# Editing a minibinder against methylmalonyl-CoA epimerase

The target is methylmalonyl-CoA epimerase: MITGLDHVAIAVSSIEEARTFYEKLGLEITAIEVVEHEGVRVAMIPCGGTRIELLEPLSGDSPVGRFLERRGPGVHHLCMRSDDIHEDDAKLREDGLSLLRGRPGPGAEGATGQVLPPKSAGGVRRELSEPAR

The starting binder is: SSSSSSFSSLSSSAEDRELRRDAETFKEALKEAIEEVREFSERISISPSAREAMIDDLRALLAIFRAFIRELEEEERQ

Here is the predicted structure of the unmutated complex.
Amino acid sequence: MITGLDHVAIAVSSIEEARTFYEKLGLEITAIEVVEHEGVRVAMIPCGGTRIELLEPLSGDSPVGRFLERRGPGVHHLCMRSDDIHEDDAKLREDGLSLLRGRPGPGAEGATGQVLPPKSAGGVRRELSEPAR
Amino acid sequence: SSSSSSFSSLSSSAEDRELRRDAETFKEALKEAIEEVREFSERISISPSAREAMIDDLRALLAIFRAFIRELEEEERQ
Repeated sequence: MITGLDHVAIAVSSIEEARTFYEKLGLEITAIEVVEHEGVRVAMIPCGGTRIELLEPLSGDSPVGRFLERRGPGVHHLCMRSDDIHEDDAKLREDGLSLLRGRPGPGAEGATGQVLPPKSAGGVRRELSEPAR
Repeated sequence: SSSSSSFSSLSSSAEDRELRRDAETFKEALKEAIEEVREFSERISISPSAREAMIDDLRALLAIFRAFIRELEEEERQ
């Protein structure tokens, strides 16, 4: 079951340059993690019951690097939190959605994730995540 | 760290326009996300409290970006 909004992910060229912008908004980076298999450095910014994740590419040929090249900085995806991602994945497939992974797989902070396509071309990508216990 | 530039005196109008465009893009994506949450609650089981919390979180983020856009617009007029 989806239980909340896990995060809003924002692609940035540099986490440190973006830090100044988010600090002006009254927000603070509390953690930075490298997700090697995605080729990205992720900065965590708590905001109420959810968080902003800043995505800095480790290389230009990573998925986030290609996003920045095509679109520039901006909202990369929305992530909904699940308490049973395999059940939710099955329900989404039953409803006819074509999910981008064959099954839920690893994500940041030991979470399990699934990726949904955007609703339309140029739309925001959607993700589903079950946090590590 | 090696920094070769300290141009804090450069005109900020081009940088402010880029920041405003980024903030407008984030604002519009957050509005779309609110509609995504509403549509998702029709397709899969989401508790009413979780749905409301997600929408409220997105609205709070949206308000932050709106306030920042107003601040940049005021700077342009000055």

All structures and outcomes here come from prediction rather than measurement.

## Variant 1

Problem: Binder loop residue I44 rests against target L92. True or false: I44->L is predicted to cost the binder some binding.

Solution: False; predicted binding is retained, and the starting design remains the current lead. Leucine also meets target L92, probably because it matches isoleucine in size and nonpolar character.

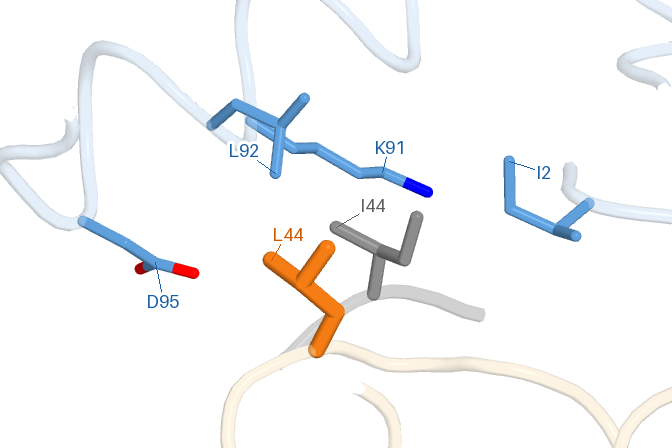
Binder edit I44->L, old side chain gray and new orange, with target I2, K91, L92 and D95 in blue. Dashes in these pictures mark polar contacts in a single prediction; only those that persist from model to model count as bonds in the text.

## Variant 2

Problem: In the binder, A29 in helix 1 touches target V75, and I44 touches target L92. Suppose A29->L and I44->K are introduced. What happens to binding?

Solution: It is predicted to improve, and both edits are carried forward. L29 covers target G74 and V75, while K44 meets target D95. Binder R43 gains a salt bridge to that aspartate and binder S45 a hydrogen bond, although contacts with target I2 and T3 are lost. Either fuller packing or the polar network could explain the gain.

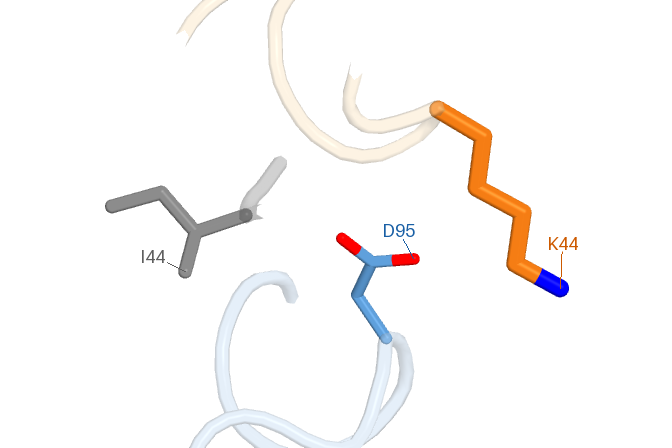
Binder edit I44->K beside target D95, with the old binder laid onto the new pose.

## Variant 3

Problem: Binder A50, in helix 2, lies against target I2. What consequence does A50->Q have for binding?

Solution: Predicted binding becomes much weaker, and the edit is dropped. The binder has no reliable placement on the target. Glutamine may be too long or too polar for a spot occupied by a methyl group.

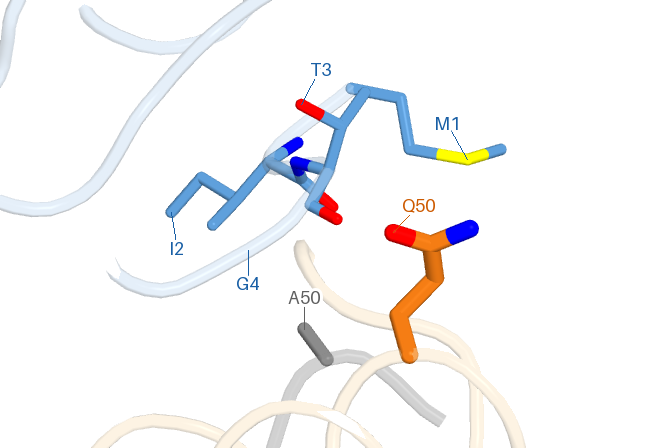
Binder edit A50->Q with target M1, I2, T3 and G4.

## Variant 4

Problem: Binder F40, in helix 1, nestles among target M80, L97, L116 and R126. Binder F68, in helix 2, touches target K24 and L25. Is the variant with F40->L and F68->Y predicted to strengthen or weaken binding?

Solution: It is predicted to weaken it greatly, so neither edit is kept. No dependable bound arrangement emerges. Leucine may underfill the broad patch around position 40, but tyrosine's added hydroxyl could also contribute.

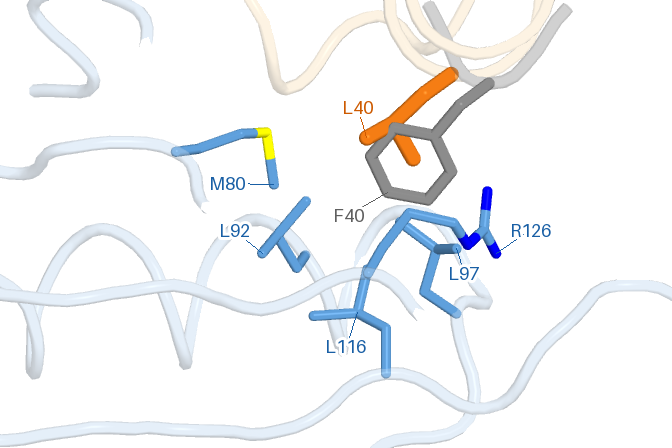
Binder edit F40->L with target M80, L92, L97, L116 and R126.

## Variant 5

Problem: Binder R43, in helix 1, forms a salt bridge with target D95 and touches target L97. If R43->E is the only difference from the current lead, does binding remain the same?

Solution: No, predicted binding increases greatly, and this becomes the current lead. E43 still touches target L97 but now pairs with target R126. Binder S45 adds a backbone hydrogen bond to target D95, and binder I46 reaches target M80. The charge reversal probably supplies a better salt bridge and lets the neighboring loop resettle.

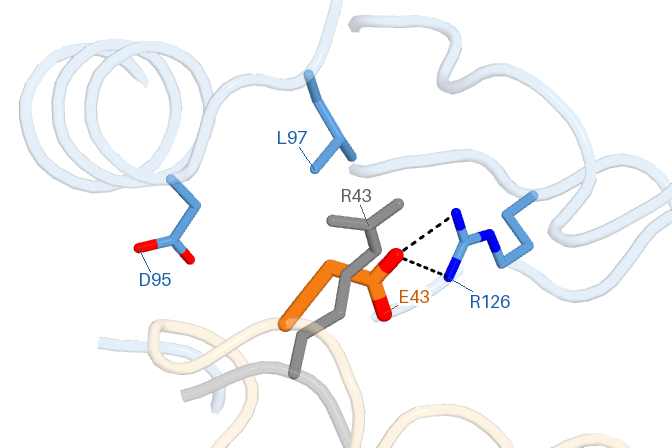
Binder edit R43->E with target D95, L97 and R126.

## Variant 6

Problem: Binder F40 now touches target M80 and R126, and binder K44 makes a backbone hydrogen bond to target D95. Assume F40->Q and K44->R are introduced. Is binding predicted to drop?

Solution: Yes, it is predicted to drop sharply, and both edits are discarded. Q40 only grazes target K119 and R126, R44 hardly reaches target D95, and binder S45 loses both hydrogen bonds to that aspartate. Replacing a ring with a polar amide plausibly undermines packing, though neither edit is tested alone.

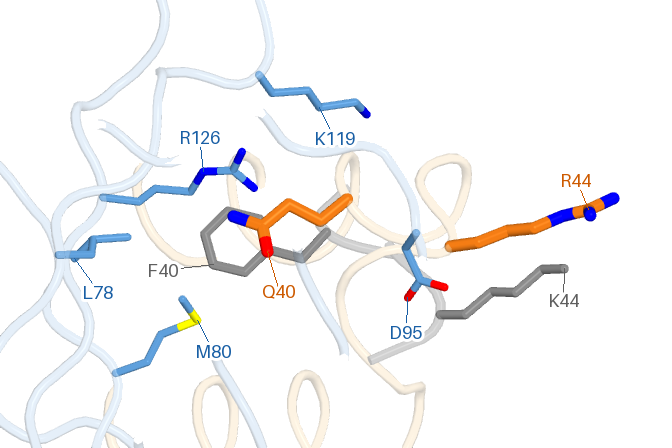
Binder edits F40->Q and K44->R with target L78, M80, D95, K119 and R126.

## Variant 7

Problem: Binder D57, in helix 2, touches target L5 and T50 and hydrogen-bonds to that leucine's backbone. True or false: D57->L is expected to cost binding.

Solution: True, much of the predicted binding is lost, so D57 stays. The variant finds no convincing position on the target. Leucine's side chain cannot accept a hydrogen bond, which may leave a target backbone group without a partner.

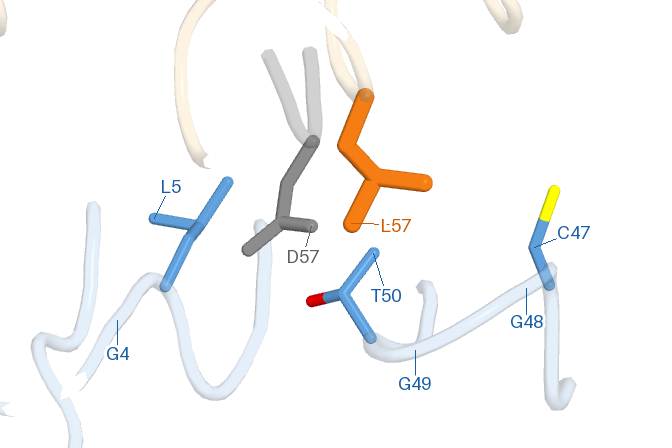
Binder edit D57->L with target G4, L5, C47 and T50.

## Variant 8

Problem: Binder E42, in helix 1, forms a salt bridge with target K119, while binder A50 touches target I2. Suppose E42->K and A50->V are introduced. What happens to binding?

Solution: It is expected to weaken greatly, and the current lead stands. K42 has no stable target contact, V50 still meets target I2, and binder S45 loses a hydrogen bond to target D95. The broken charge pair is a plausible cause, as is valine's branched bulk, which suits helices less well than alanine.

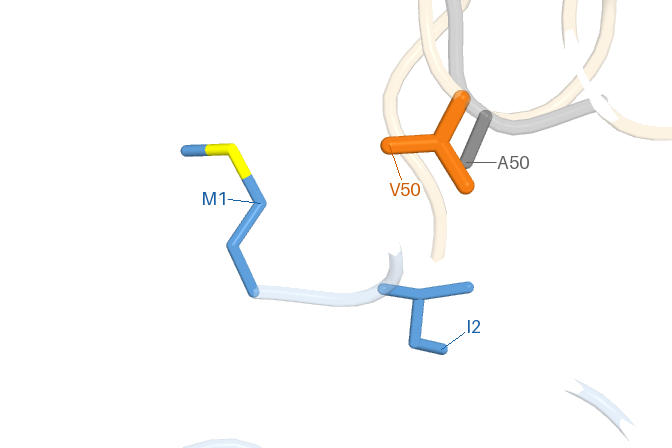
Binder edit A50->V with target M1 and I2.

## Variant 9

Problem: Binder E43 touches target L97 and pairs with target R126; binder A50 touches target I2. What consequence do E43->L and A50->F have for binding?

Solution: Modelled binding becomes far weaker, and neither edit is kept. The complex is too uncertain to assign contacts. Leucine cannot form the salt bridge and phenylalanine may crowd the target's N-terminal segment, so either could be responsible.

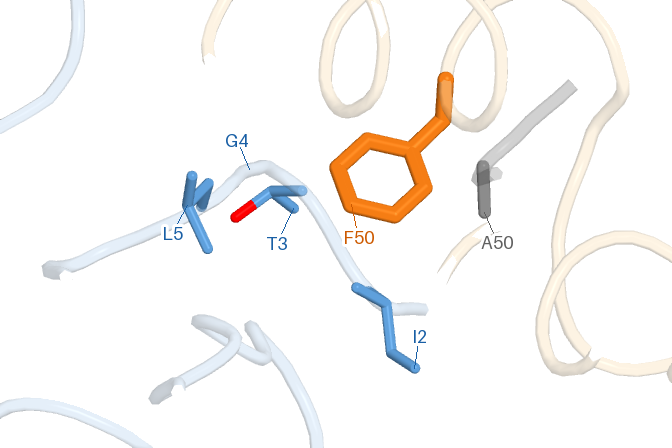
Binder edit A50->F with target I2, T3, G4 and L5.

## Variant 10

Problem: Binder M54, in helix 2, fits against target G4, L5 and M80. Is the M54->W variant predicted to strengthen or weaken binding?

Solution: It is predicted to weaken it severely, so M54 stays. No trustworthy complex results. Methionine can bend to fit between its neighbors, whereas tryptophan's rigid double ring probably needs more room than this site offers.

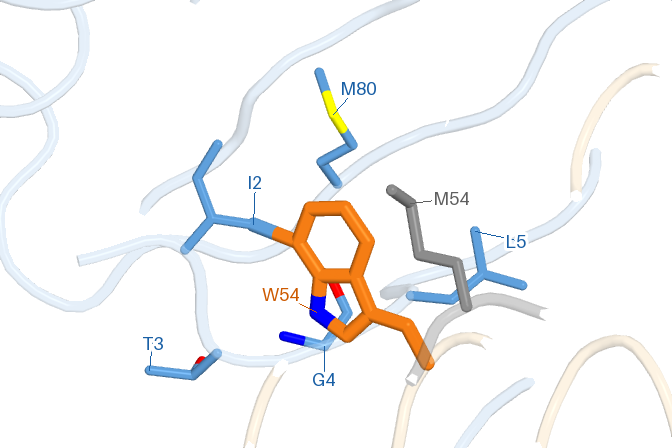
Binder edit M54->W with target I2, T3, G4, L5 and M80.

## Variant 11

Problem: Binder I64, in helix 2, only brushes target L25 and C47. If I64->V is the sole difference from the current lead, does binding remain the same?

Solution: Yes, predicted binding remains about the same, and I64 is retained. V64 sits against target C47. With so little contact beforehand, removing one carbon probably costs little.

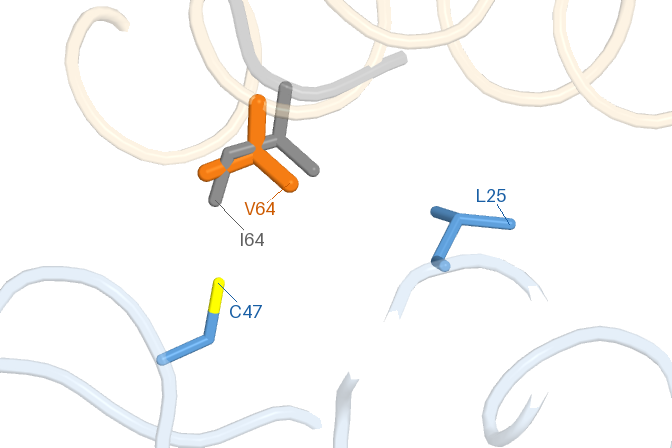
Binder edit I64->V with target L25 and C47.

## Variant 12

Problem: Binder E43 contacts target L97 and R126, while binder A53, in helix 2, skims target T3 and G4. Assume E43->R and A53->M are introduced. Is binding predicted to drop?

Solution: Yes, a steep drop is predicted, and both edits are set aside. The binder cannot be placed with confidence. Restoring arginine undoes the favorable edit of variant 5 and puts positive charge near target R126, which likely contributes. Methionine's extra bulk may also interfere.

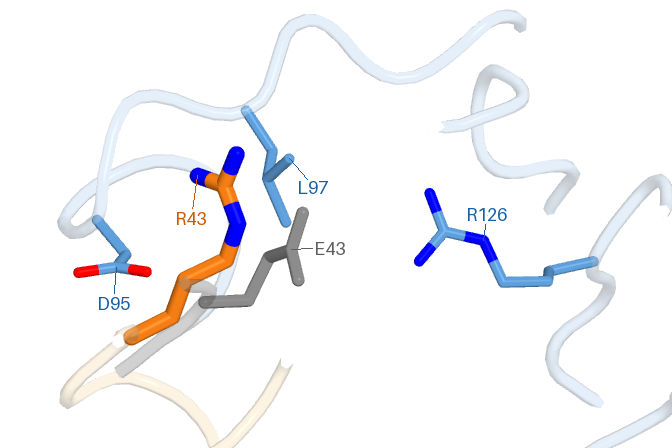
Binder edit E43->R with target D95, L97 and R126.

## Variant 13

Problem: Binder D22, in helix 1, lies against target F21. True or false: D22->I is predicted to sacrifice some binding.

Solution: False; predicted binding holds, and the current lead is unchanged. I22 touches the same ring, and binder F26 trades target I52 for F21. Binder I64 and F65 gain contacts with target L25 and Y22, respectively. The contacts do not explain why this extra nonpolar packing brings no benefit.

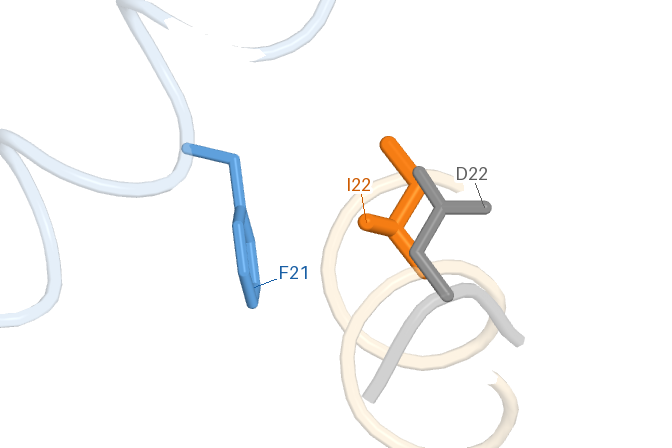
Binder edit D22->I with target F21.

## Variant 14

Problem: Binder V37, in helix 1, makes faint contact with target L78, and binder E43 meets target L97 and R126. Suppose V37->A and E43->Q are introduced. What happens to binding?

Solution: It is predicted to weaken greatly, so neither edit is adopted. The bound arrangement is uncertain. Glutamine has glutamate's shape without its charge, suggesting that the salt bridge matters, but shrinking V37 could also loosen the binder's own packing.

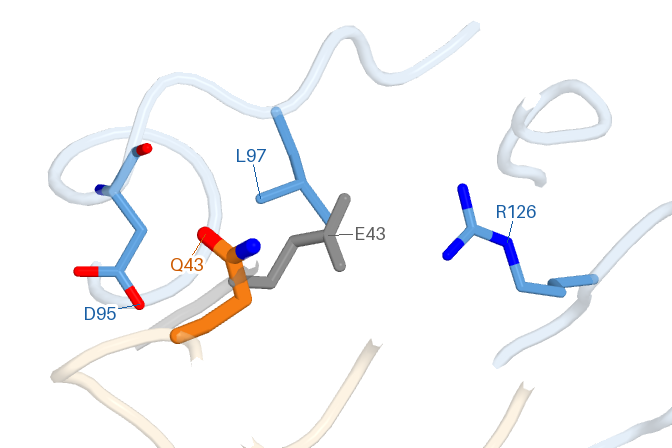
Binder edit E43->Q with target D95, L97 and R126.

## Variant 15

Problem: Binder E36, in helix 1, rests on target V124. What consequence does E36->N have for binding?

Solution: Essentially none is predicted, and E36 stays. N36 keeps the contact, while binder L29 gains target V75 and binder F26 loses target I52. E36 makes no salt bridge to the target in the current lead, which may be why its charge is dispensable.

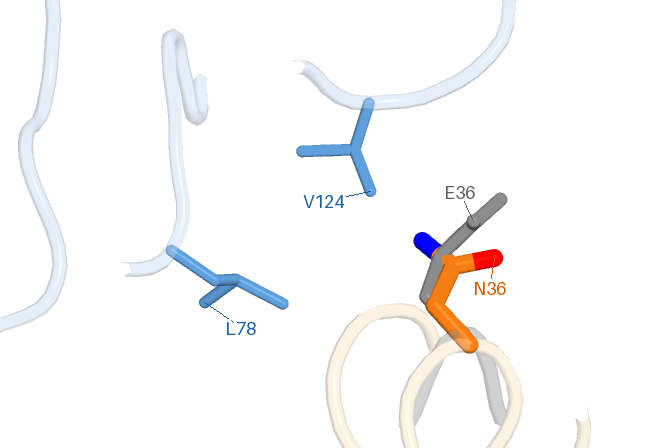
Binder edit E36->N with target L78 and V124.

## Variant 16

Problem: Binder K44 makes a backbone hydrogen bond to target D95, and binder L61, in helix 2, touches target C47, T50 and I52. Is the variant with K44->A and L61->M predicted to strengthen or weaken binding?

Solution: It is predicted to strengthen it, and both edits enter the current lead. A44 touches target L97, and M61 meets target V8, C47 and I52. Binder F40 regains target L116, though binder I46 loses target M80 and L92. Flexible methionine may fit the target's strands better, or alanine may seat the loop better; their contributions cannot be separated.

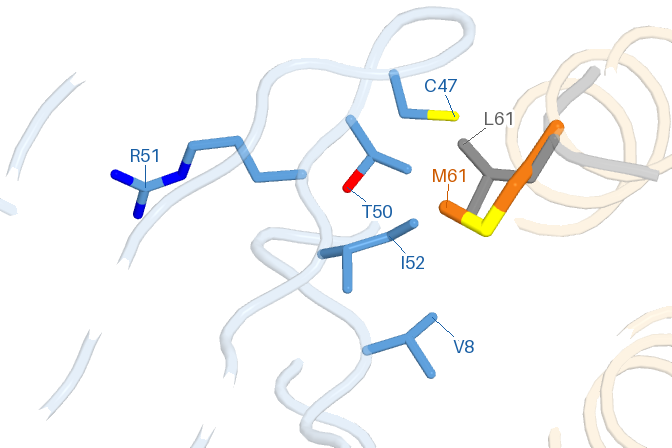
Binder edit L61->M with target V8, C47, T50, R51 and I52.

## Variant 17

Problem: Binder F65, in helix 2, presses against target F21, L25 and I52. If F65->G is the only difference from the current lead, does binding remain the same?

Solution: No, computed binding increases, and G65 is carried forward. Glycine scarcely reaches target L25, but binder F26 gains target F21 and L25, and binder L58 gains target V8, while a few contacts elsewhere disappear. Removing one ring may let another settle into the same patch. Glycine usually destabilizes helices, so this result may not generalize.

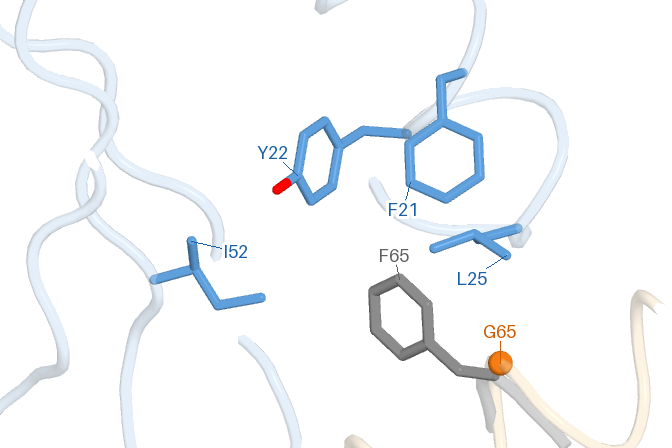
Binder edit F65->G with target F21, Y22, L25 and I52.

## Variant 18

Problem: Binder F68 now covers target F21, K24 and L25. Assume F68->V is introduced. Is binding predicted to drop?

Solution: No, it is predicted to stay level, and F68 remains. V68 touches only target L25, suggesting that the ring's wider reach adds little.

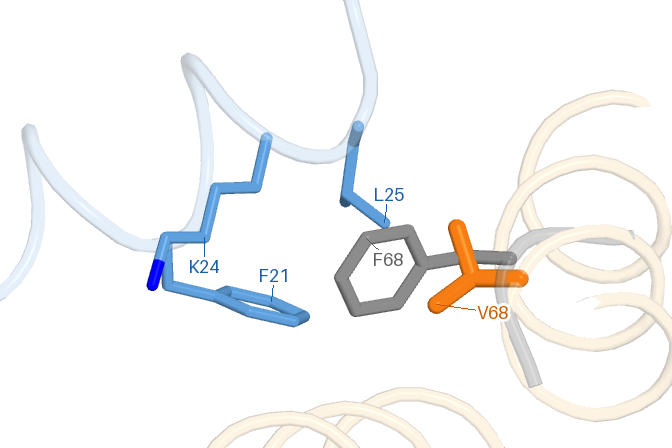
Binder edit F68->V with target F21, K24 and L25.

## Variant 19

Problem: Binder D22 touches target F21, while binder E76, in helix 2, has no lasting target contact. True or false: D22->H with E76->R is expected to cost binding.

Solution: False; predicted binding is about the same, and neither edit is kept. H22 still meets target F21, and R76 finds no steady partner. Binder E18 comes near the like-charged target E17 without an evident net penalty. Both edited positions appear tolerant.

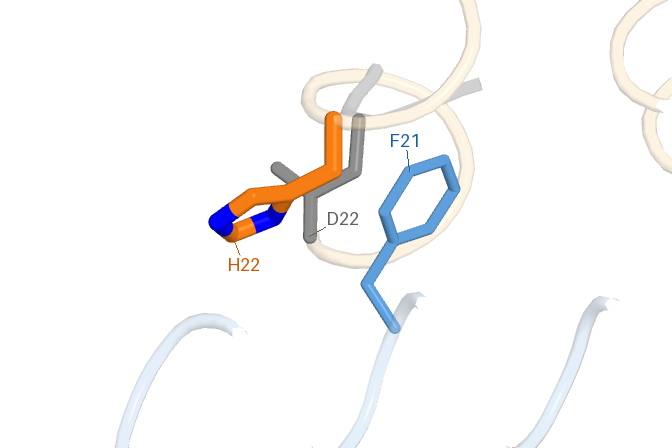
Binder edit D22->H with target F21.

## The final design and what the predictions favor

The best design is variant 17, which carries A29->L, R43->E, I44->A, L61->M and F65->G relative to the start. It has a confidently modelled interface and is predicted to bind far better than the starting binder.

Its sequence is: SSSSSSFSSLSSSAEDRELRRDAETFKELLKEAIEEVREFSEEASISPSAREAMIDDLRAMLAIGRAFIRELEEEERQ

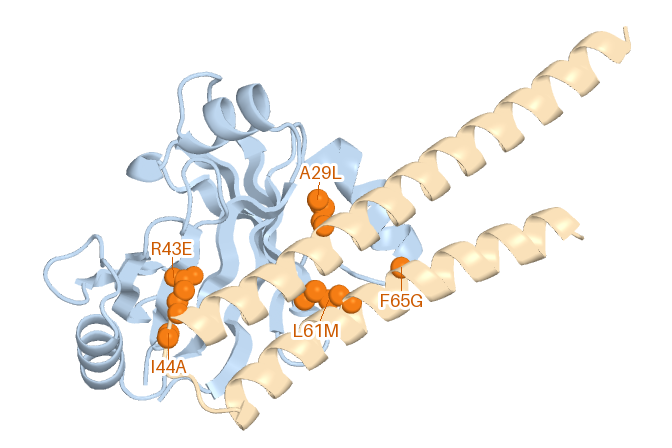
The final complex, with the target pale blue, the binder pale orange and side chains that differ from the start as orange spheres.

The predictions favor a broad nonpolar face on two helices. Aromatic binder F26 covers target F21, Y22, L25 and I52, apparently helped by an absent side chain at binder position 65. Flexible binder M54 lies against target G4, L5 and M80, and binder M61 against target V8, C47 and I52. Aromatic binder F40 covers target M80, L92, L97 and L116; both variants replacing it fare far worse, though each includes a second edit.

Among polar contacts, the predictions most clearly favor glutamate at binder position 43, facing target R126. They also favor aspartate at binder position 57, near target L5 and T50, and a loop that lets binder S45 hydrogen-bond to target D95. Leucine at binder position 29 and alanine at 44 accompany gains, without being tested alone.

Binder positions 22, 36, 64 and 76 tolerate the replacements tried, and 68 accepts valine. The predictions favor keeping a small alanine at binder position 50, and avoiding tryptophan at 54, leucine at 57 and loss of the negative charge at 43 or, less certainly, 42.